# A Minibinder Interface on a Putative Transcriptional Regulator

A tryptophan, with its broad aromatic ring, marked the helical site studied here on a putative transcriptional regulator, whose sequence may represent a single domain. The binder was an 80-residue helical miniprotein. All structures and effects on binding came from structure prediction and are best read as plausible estimates, since none was measured.

Target sequence: MRPLRIFISSVQQEFKEDRLEICHWLKNDPLMRRFFDPFLFEELPAHDRRADQVYLEQVRACDIYIGLFGYDYGFENAKGVSPTEEEYNLASEEHKTRLIFIKGNEESKRHPKMKNLITRVGTELIRRRYQSISELISSVYAALIHDLEERKLIRNSPFDAAPCRGATLFRFR

Starting binder: SDSIFTPEEEQQILRNRLKVFHMMKRALTNSNYSPEDKREHLRLLARFMRFFRRFAAEVGADFDPVEREYRRFLRRMRRQ

Predicted starting complex, target first:
Amino acid sequence: MRPLRIFISSVQQEFKEDRLEICHWLKNDPLMRRFFDPFLFEELPAHDRRADQVYLEQVRACDIYIGLFGYDYGFENAKGVSPTEEEYNLASEEHKTRLIFIKGNEESKRHPKMKNLITRVGTELIRRRYQSISELISSVYAALIHDLEERKLIRNSPFDAAPCRGATLFRFR
Amino acid sequence: SDSIFTPEEEQQILRNRLKVFHMMKRALTNSNYSPEDKREHLRLLARFMRFFRRFAAEVGADFDPVEREYRRFLRRMRRQ
Repeated sequence: MRPLRIFISSVQQEFKEDRLEICHWLKNDPLMRRFFDPFLFEELPAHDRRADQVYLEQVRACDIYIGLFGYDYGFENAKGVSPTEEEYNLASEEHKTRLIFIKGNEESKRHPKMKNLITRVGTELIRRRYQSISELISSVYAALIHDLEERKLIRNSPFDAAPCRGATLFRFR
Repeated sequence: SDSIFTPEEEQQILRNRLKVFHMMKRALTNSNYSPEDKREHLRLLARFMRFFRRFAAEVGADFDPVEREYRRFLRRMRRQ
């Protein structure tokens, strides 16, 4: 089975450390590295048009979209839309599994367009707030385990696999 | 064994899940979450603990100390 592709959508400079830390955990946890393949993003200049097209292609190819929304909105195109919002819109249009994590709680510091995006996303799905990288990692890790269970890719018990495949995994709700 | 993980991988998973449990507790204790966000994070923690408990049983790890700590934590959170 090929791993599920993860695309992490974020304002690059604001979330550099957050993305690296998520990828580190995904690549070093035996469960996560077996089931997930994060798109590895190197720092690219924000004005590189070719990079924007590569990112949209990766959003279209992903199985799971992770959105990191913070204080900055990012560089706006001619229509006033940032790469992060374009990526979210594409993930929404493509009906991707979307996991959204909102950095911080100082709303007065949040760019107005990012506030609007967060509000719109909140009408579509449940979001998770975080304030530290540690909170982010724990929330991402827990959300991905839940996603594996919903996809029926992990079991509740090895003994359950022998007599009744997957039943315990799906009854704990 | 019919595990898809080596014993070394199983231990690493247990260590990582314990770290995640402590991270989630710290987040709930030290954050100024709204009541709704706090409830959502408590639900996430409960779901995570079910997976952690099941995996510990799967690999034969003693989950009792973690279970006691989790129950103690929930009692503390209800008093707030």

In the starting model, binder helix 1 ran past target Pro30, Trp25 and Tyr141, while helix 2 covered target Ala142, Ile145 and His146. Each mutant was made from, and compared with, the current lead, initially this starting binder.

## The binder's loops and the end of helix 2

The predicted effect of Ile4→Leu/Tyr33→Trp was an improvement over the starting binder. Leucine kept isoleucine's contact with target Arg34. Tyr33 had only grazed target Arg129 and Glu135, whereas tryptophan rested against Glu135. The larger ring may have bridged a gap, although neither mutation was tested alone. Both were carried forward.

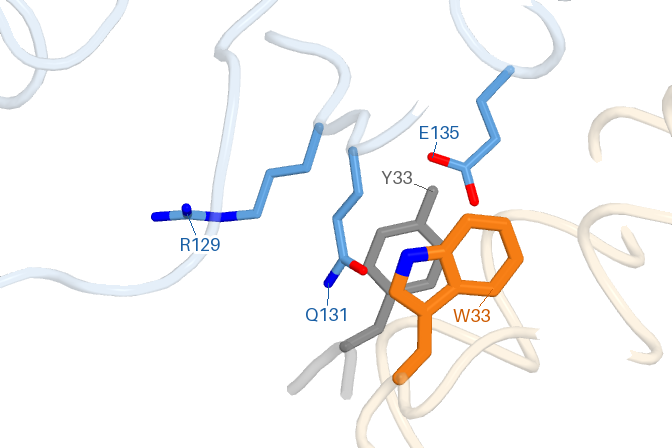
Tyr33→Trp near target Arg129, Gln131 and Glu135, with the old side chain gray, the new one orange and target residues blue. Throughout, dashed lines are the polar contacts of just the one model drawn; the discussion ignores those that don't recur across predictions.

Arg54→Asn/Ala61→Phe yielded a far looser predicted binder. Asparagine kept the hydrogen bond to the backbone of target Asn156 but, being uncharged, gave up the salt bridge to Glu149. Phenylalanine lost alanine's contact with target Phe170. The binder shifted, and a new salt bridge from its Arg50 to Glu149 evidently did not compensate.

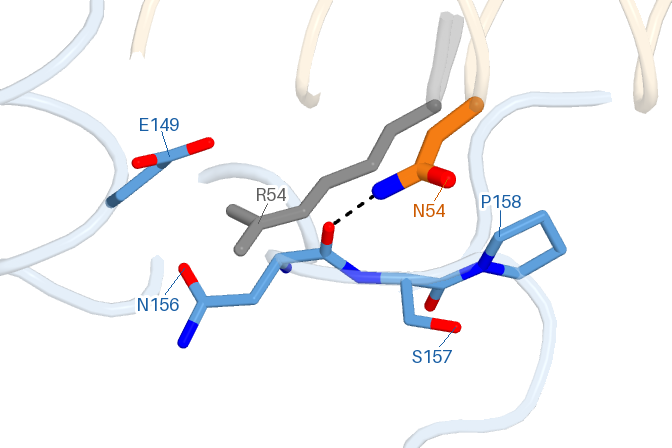
Arg54→Asn with target Glu149, Asn156, Ser157 and Pro158.

With Leu4→Asp, the computed outcome was a decline in binding. A backbone hydrogen bond to target Arg34 replaced leucine's packing against it, and binder Trp33 lost contact with target Glu135. Despite the opposite charges, no salt bridge to Arg34 appeared, suggesting that nonpolar contact was more useful here.

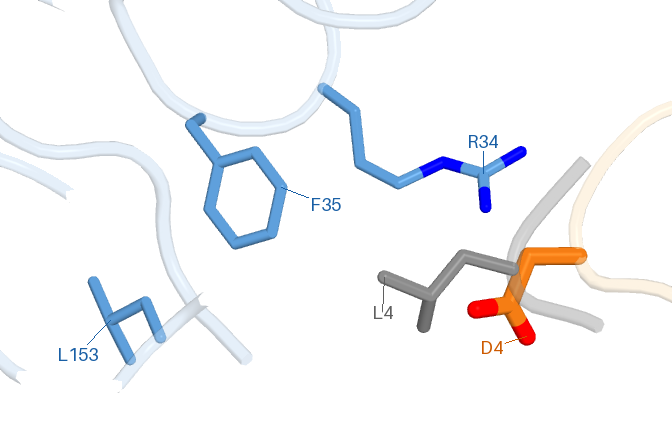
Leu4→Asp with target Arg34, Phe35 and Leu153.

## The helical face and the region around target Pro30

The Met23→Phe/His41→Asp mutant was predicted to be much weaker than the current lead. Methionine had touched target Trp25, Ser134 and Ile137, but the rigid ring reached only Ser134 and Ser138. Aspartate traded histidine's hydrogen bond with the backbone of target Arg129 for a salt bridge to Arg128. Binder Val20 also left Trp25, so thinner coverage of the tryptophan may have contributed.

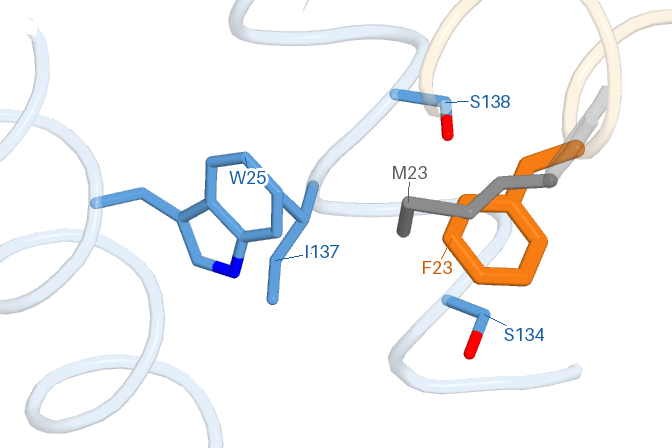
Met23→Phe with target Trp25, Ser134, Ile137 and Ser138.

As a result of Met23→Phe/Arg47→Gln, predicted affinity decreased. Glutamine removed a positive charge close to target Arg128, which should have helped, though it only brushed His146. Phe23 again missed target Trp25 and Ile137. This repeated loss suggested that flexible methionine fitted better, although the mutation was never isolated.

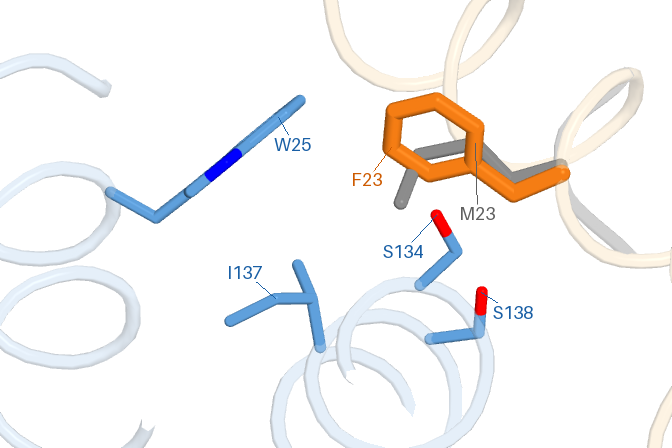
Met23→Phe, in the mutant also bearing Arg47→Gln, with target Trp25, Ser134, Ile137 and Ser138.

When edited by Leu4→Phe/Gln12→Glu, the binder was expected to bind far less strongly. Phenylalanine touched target Phe35 as well as Arg34, and glutamate stayed against Pro30. However, the binder moved, separating its Ile13 from target Leu31 and its Met23 from Ile137. A local gain may thus have cost packing elsewhere.

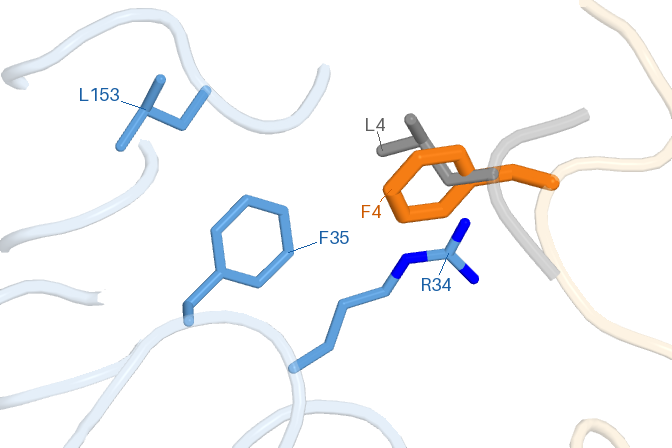
Leu4→Phe with target Arg34, Phe35 and Leu153.

The predicted effect of Asn16→Arg was a steep decline from the current lead. Asparagine had lain against target Trp25 while hydrogen bonding to Asp29. The mutant could not be placed reliably, so its contacts were unknown. Arginine could in principle pair with aspartate, but was perhaps too long for this space.

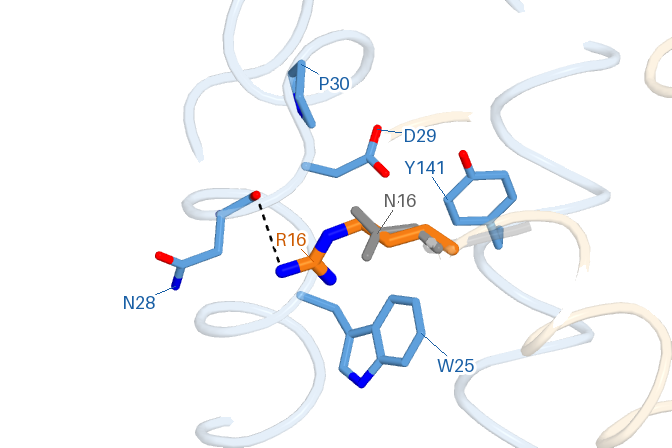
Asn16→Arg with target Trp25, Asn28, Asp29, Pro30 and Tyr141.

Ile13→Arg/Arg15→Val yielded a much looser predicted binder, again without a trustworthy binding mode. Ile13 had sat against target Pro30 and Leu31, whereas Arg15 had no persistent partner. Placing a charge on that hydrophobic patch was the likelier cause.

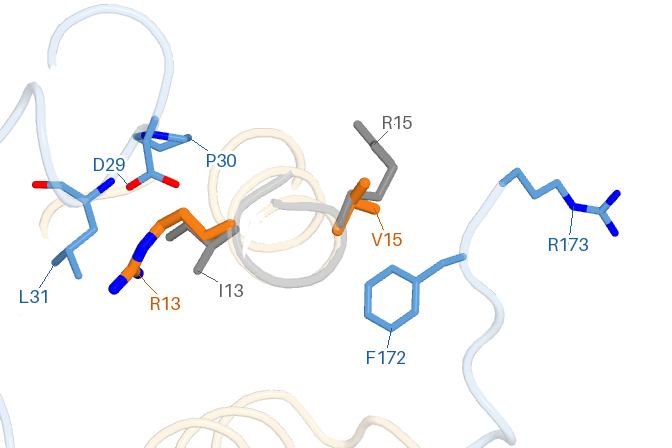
Ile13→Arg/Arg15→Val, with the mutant laid onto the earlier design's pose, near target Asp29, Pro30, Leu31, Phe172 and Arg173.

## The loop between helices 2 and 3

For Ala61→Leu/Val66→Phe, the computed outcome was poorer binding. Both original residues had touched target Phe170, and neither larger replacement held any contact. The binder shifted, parting its Leu44 from target Ser139 and its Phe48 from Ala142. Both enlargements of Ala61 had now lost Phe170, hinting at limited room, though each came with another mutation.

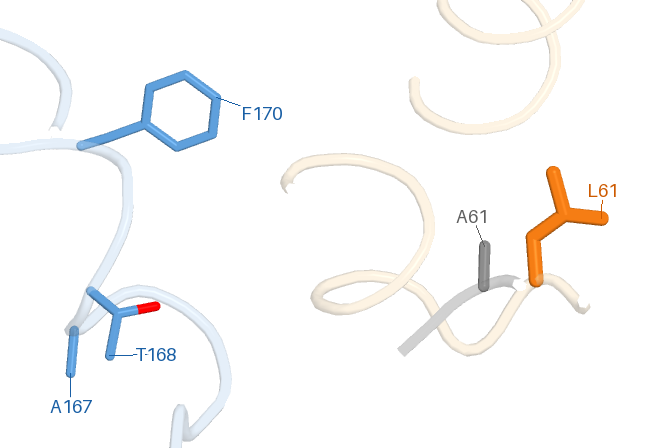
Ala61→Leu with target Ala167, Thr168 and Phe170.

The Gly60→Ile/Asp62→Met mutant was modelled as far weaker than the current lead. The original residues had only skimmed the target's C-terminal stretch. Methionine reached target Arg173, isoleucine found no partner, and the repositioned binder lost the contact between its Phe51 and target His146 while gaining others. Replacing glycine with a branched residue may have strained the loop.

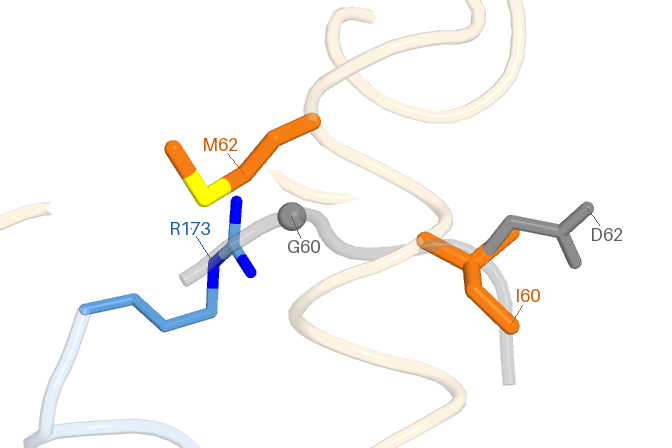
Gly60→Ile/Asp62→Met near target Arg173, with the old binder laid onto the new pose.

## The target's strand and the central helices

As a result of Ser31→Gln/His41→Lys, predicted affinity rose sharply. Serine had hardly reached target Glu135, while the longer glutamine settled against Gln131. Lysine preserved the hydrogen bond to the backbone of target Arg129 that aspartate had lost, and its charge plausibly suited nearby Glu135. Binder Met23 also gained target Ser138. The credit could not be divided, and the double mutant became the current lead.

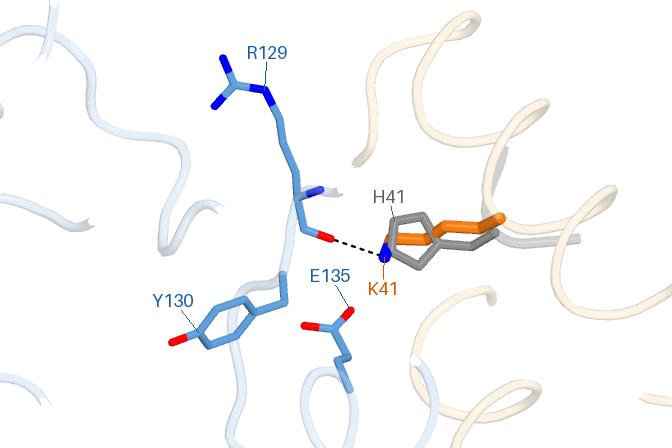
His41→Lys with target Arg129, Tyr130 and Glu135.

Once edited by Asn16→Ser/Phe52→Leu, the binder was expected to bind much less strongly. No dependable complex emerged. Asn16 had engaged target Trp25 and Asp29, and Phe52 had touched target Phe172. Longer and shorter replacements of Asn16 had now both fared badly, consistent with a need for asparagine's particular reach, although the change at position 52 may have contributed.

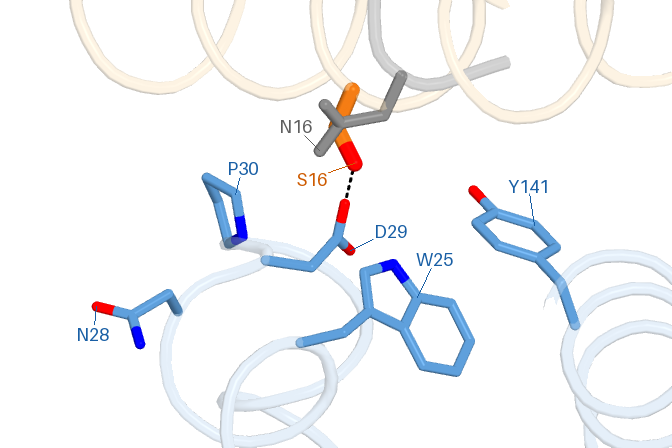
Asn16→Ser with target Trp25, Asn28, Asp29, Pro30 and Tyr141.

The predicted effect of Met24→Phe was a large decline. The ring kept methionine's contact with target Ser138 and added Ala142, but binder Glu10 lost its salt bridge to target Arg165, and binder Arg54 left Asn156 and lay near the like-charged Arg155. A rigid ring against these small residues may have disturbed the wider fit.

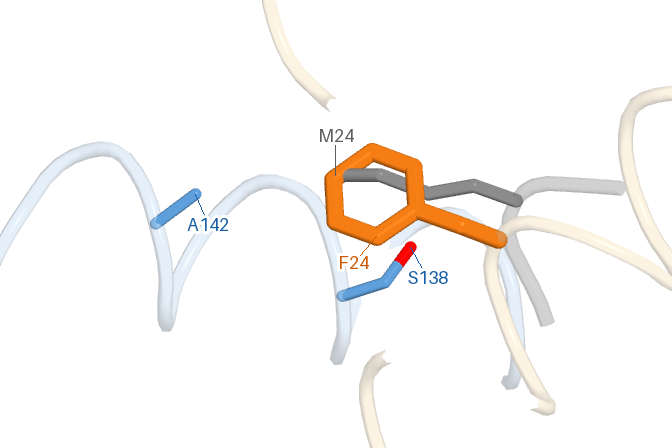
Met24→Phe with target Ser138 and Ala142.

## The flanks of the binder's helices and the loop joining helices 1 and 2

Val59→Trp/Val66→Ile yielded a far looser predicted binder. Val59 had grazed target Arg165 and Val66 had touched Phe172, but neither replacement maintained a contact. Binder Glu10 also parted from Arg165, and binder Leu18 from Phe172. Added bulk apparently brought no benefit beside this part of the target.

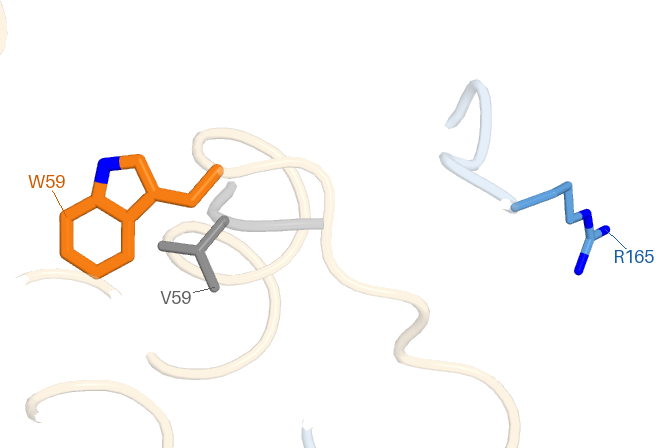
Val59→Trp with target Arg165.

With Arg15→Val/Arg50→Lys, the computed outcome was essentially no change, and the current lead was retained. Arg15 had only brushed target Phe170, and neither Arg50 nor the new residues had a lasting partner. This tolerance further implicated Ile13→Arg in the earlier mutant that shared Arg15→Val.

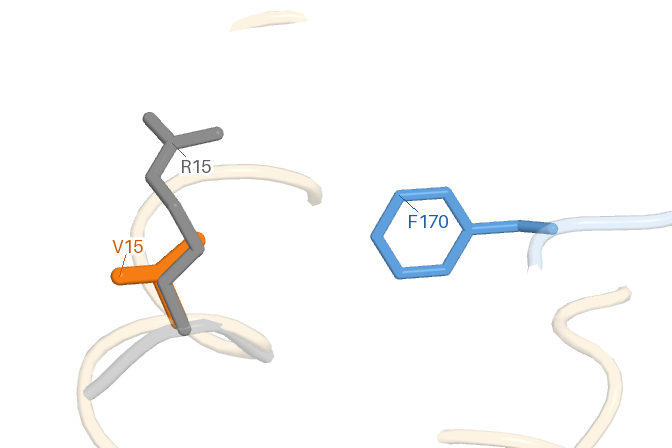
Arg15→Val with target Phe170.

The Arg17→Ser mutant was predicted to be stronger than the current lead, and replaced it. Arginine had lain against target Tyr141, which serine scarcely reached. The binder shifted, bringing its Met24 onto target Ala142 and its Asp37 into a salt bridge with Arg129, while giving up contacts with Arg165 and Phe172. Removing a long, charged side chain may have let the helices seat more favorably.

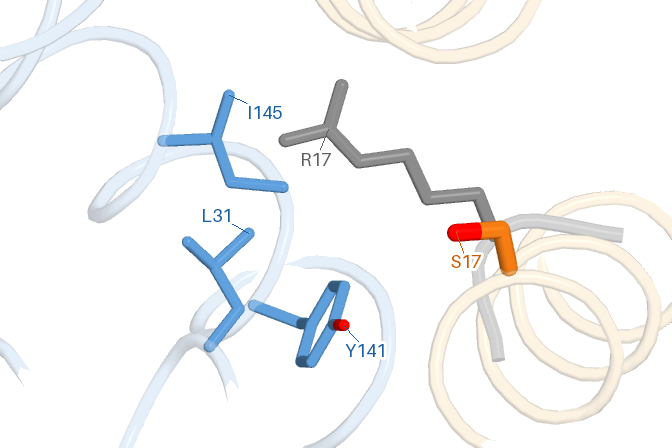
Arg17→Ser with target Leu31, Tyr141 and Ile145.

After Gln31→Gly/Trp33→Tyr, predicted affinity held roughly steady, and the mutations were not adopted. Glycine lost glutamine's hydrogen bond and packing with target Gln131. Tyrosine lost tryptophan's contact with target Tyr130 but formed hydrogen bonds to Glu135 and the Gln131 backbone, and the backbone of binder Asn32 also bonded to Gln131. These gains plausibly offset the losses.

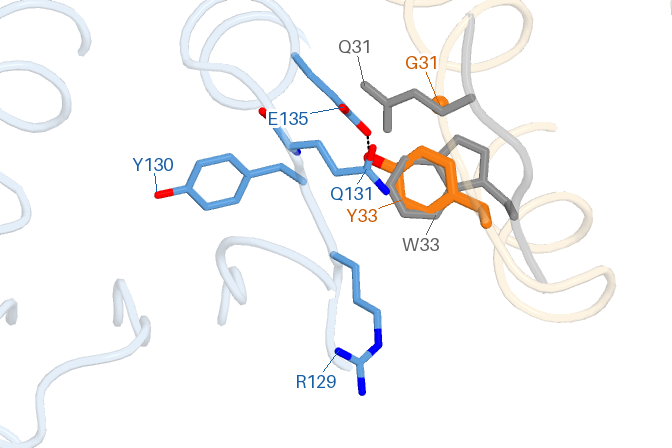
Gln31→Gly/Trp33→Tyr with target Arg129, Tyr130, Gln131 and Glu135.

## The interface as a whole

The best design carried Ile4→Leu/Arg17→Ser/Ser31→Gln/Tyr33→Trp/His41→Lys. It was predicted to bind far better than the starting binder, with a confidently modelled interface.

Final binder: SDSLFTPEEEQQILRNSLKVFHMMKRALTNQNWSPEDKREKLRLLARFMRFFRRFAAEVGADFDPVEREYRRFLRRMRRQ

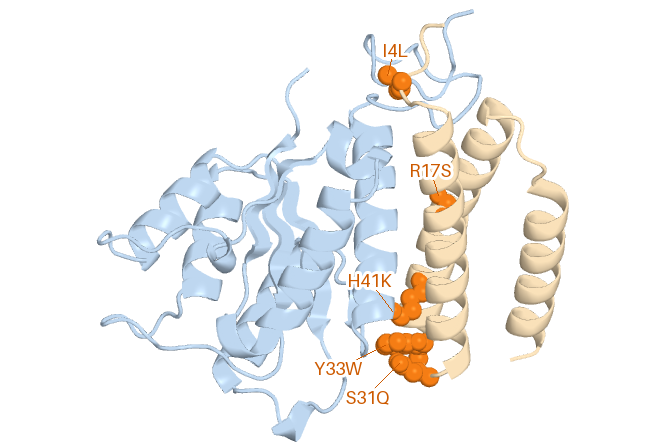
The final complex, with the target pale blue, the binder pale orange and side chains that differ from the start as orange spheres.

On helix 1, the predictions favored asparagine at binder position 16, between target Trp25 and Asp29, and hydrophobic Ile13 against target Pro30 and Leu31. They preferred flexible methionine to phenylalanine at position 24 and probably 23, and a small serine to arginine at 17. Binder Phe5, Val20, Leu44, Phe48 and Phe51 supplied much of the remaining nonpolar surface, but were never varied.

Along the target's strand, the favored arrangement combined an aromatic residue at binder position 33, polar contact with target Gln131, and Lys41, which in the final model bonded to both the Arg129 backbone and Glu135. Binder Asp37 and Glu40 complemented target Arg129 and Arg128, while positions 15 and 50 appeared tolerant.

The predictions argued against arginine at binder positions 13 and 16, aspartate at 4 and perhaps 41, and added bulk around positions 59 to 66, though much of this evidence came from paired mutations. Overall, they favored side chains sized to their spaces, since a new local contact often coincided with losses elsewhere in the interface.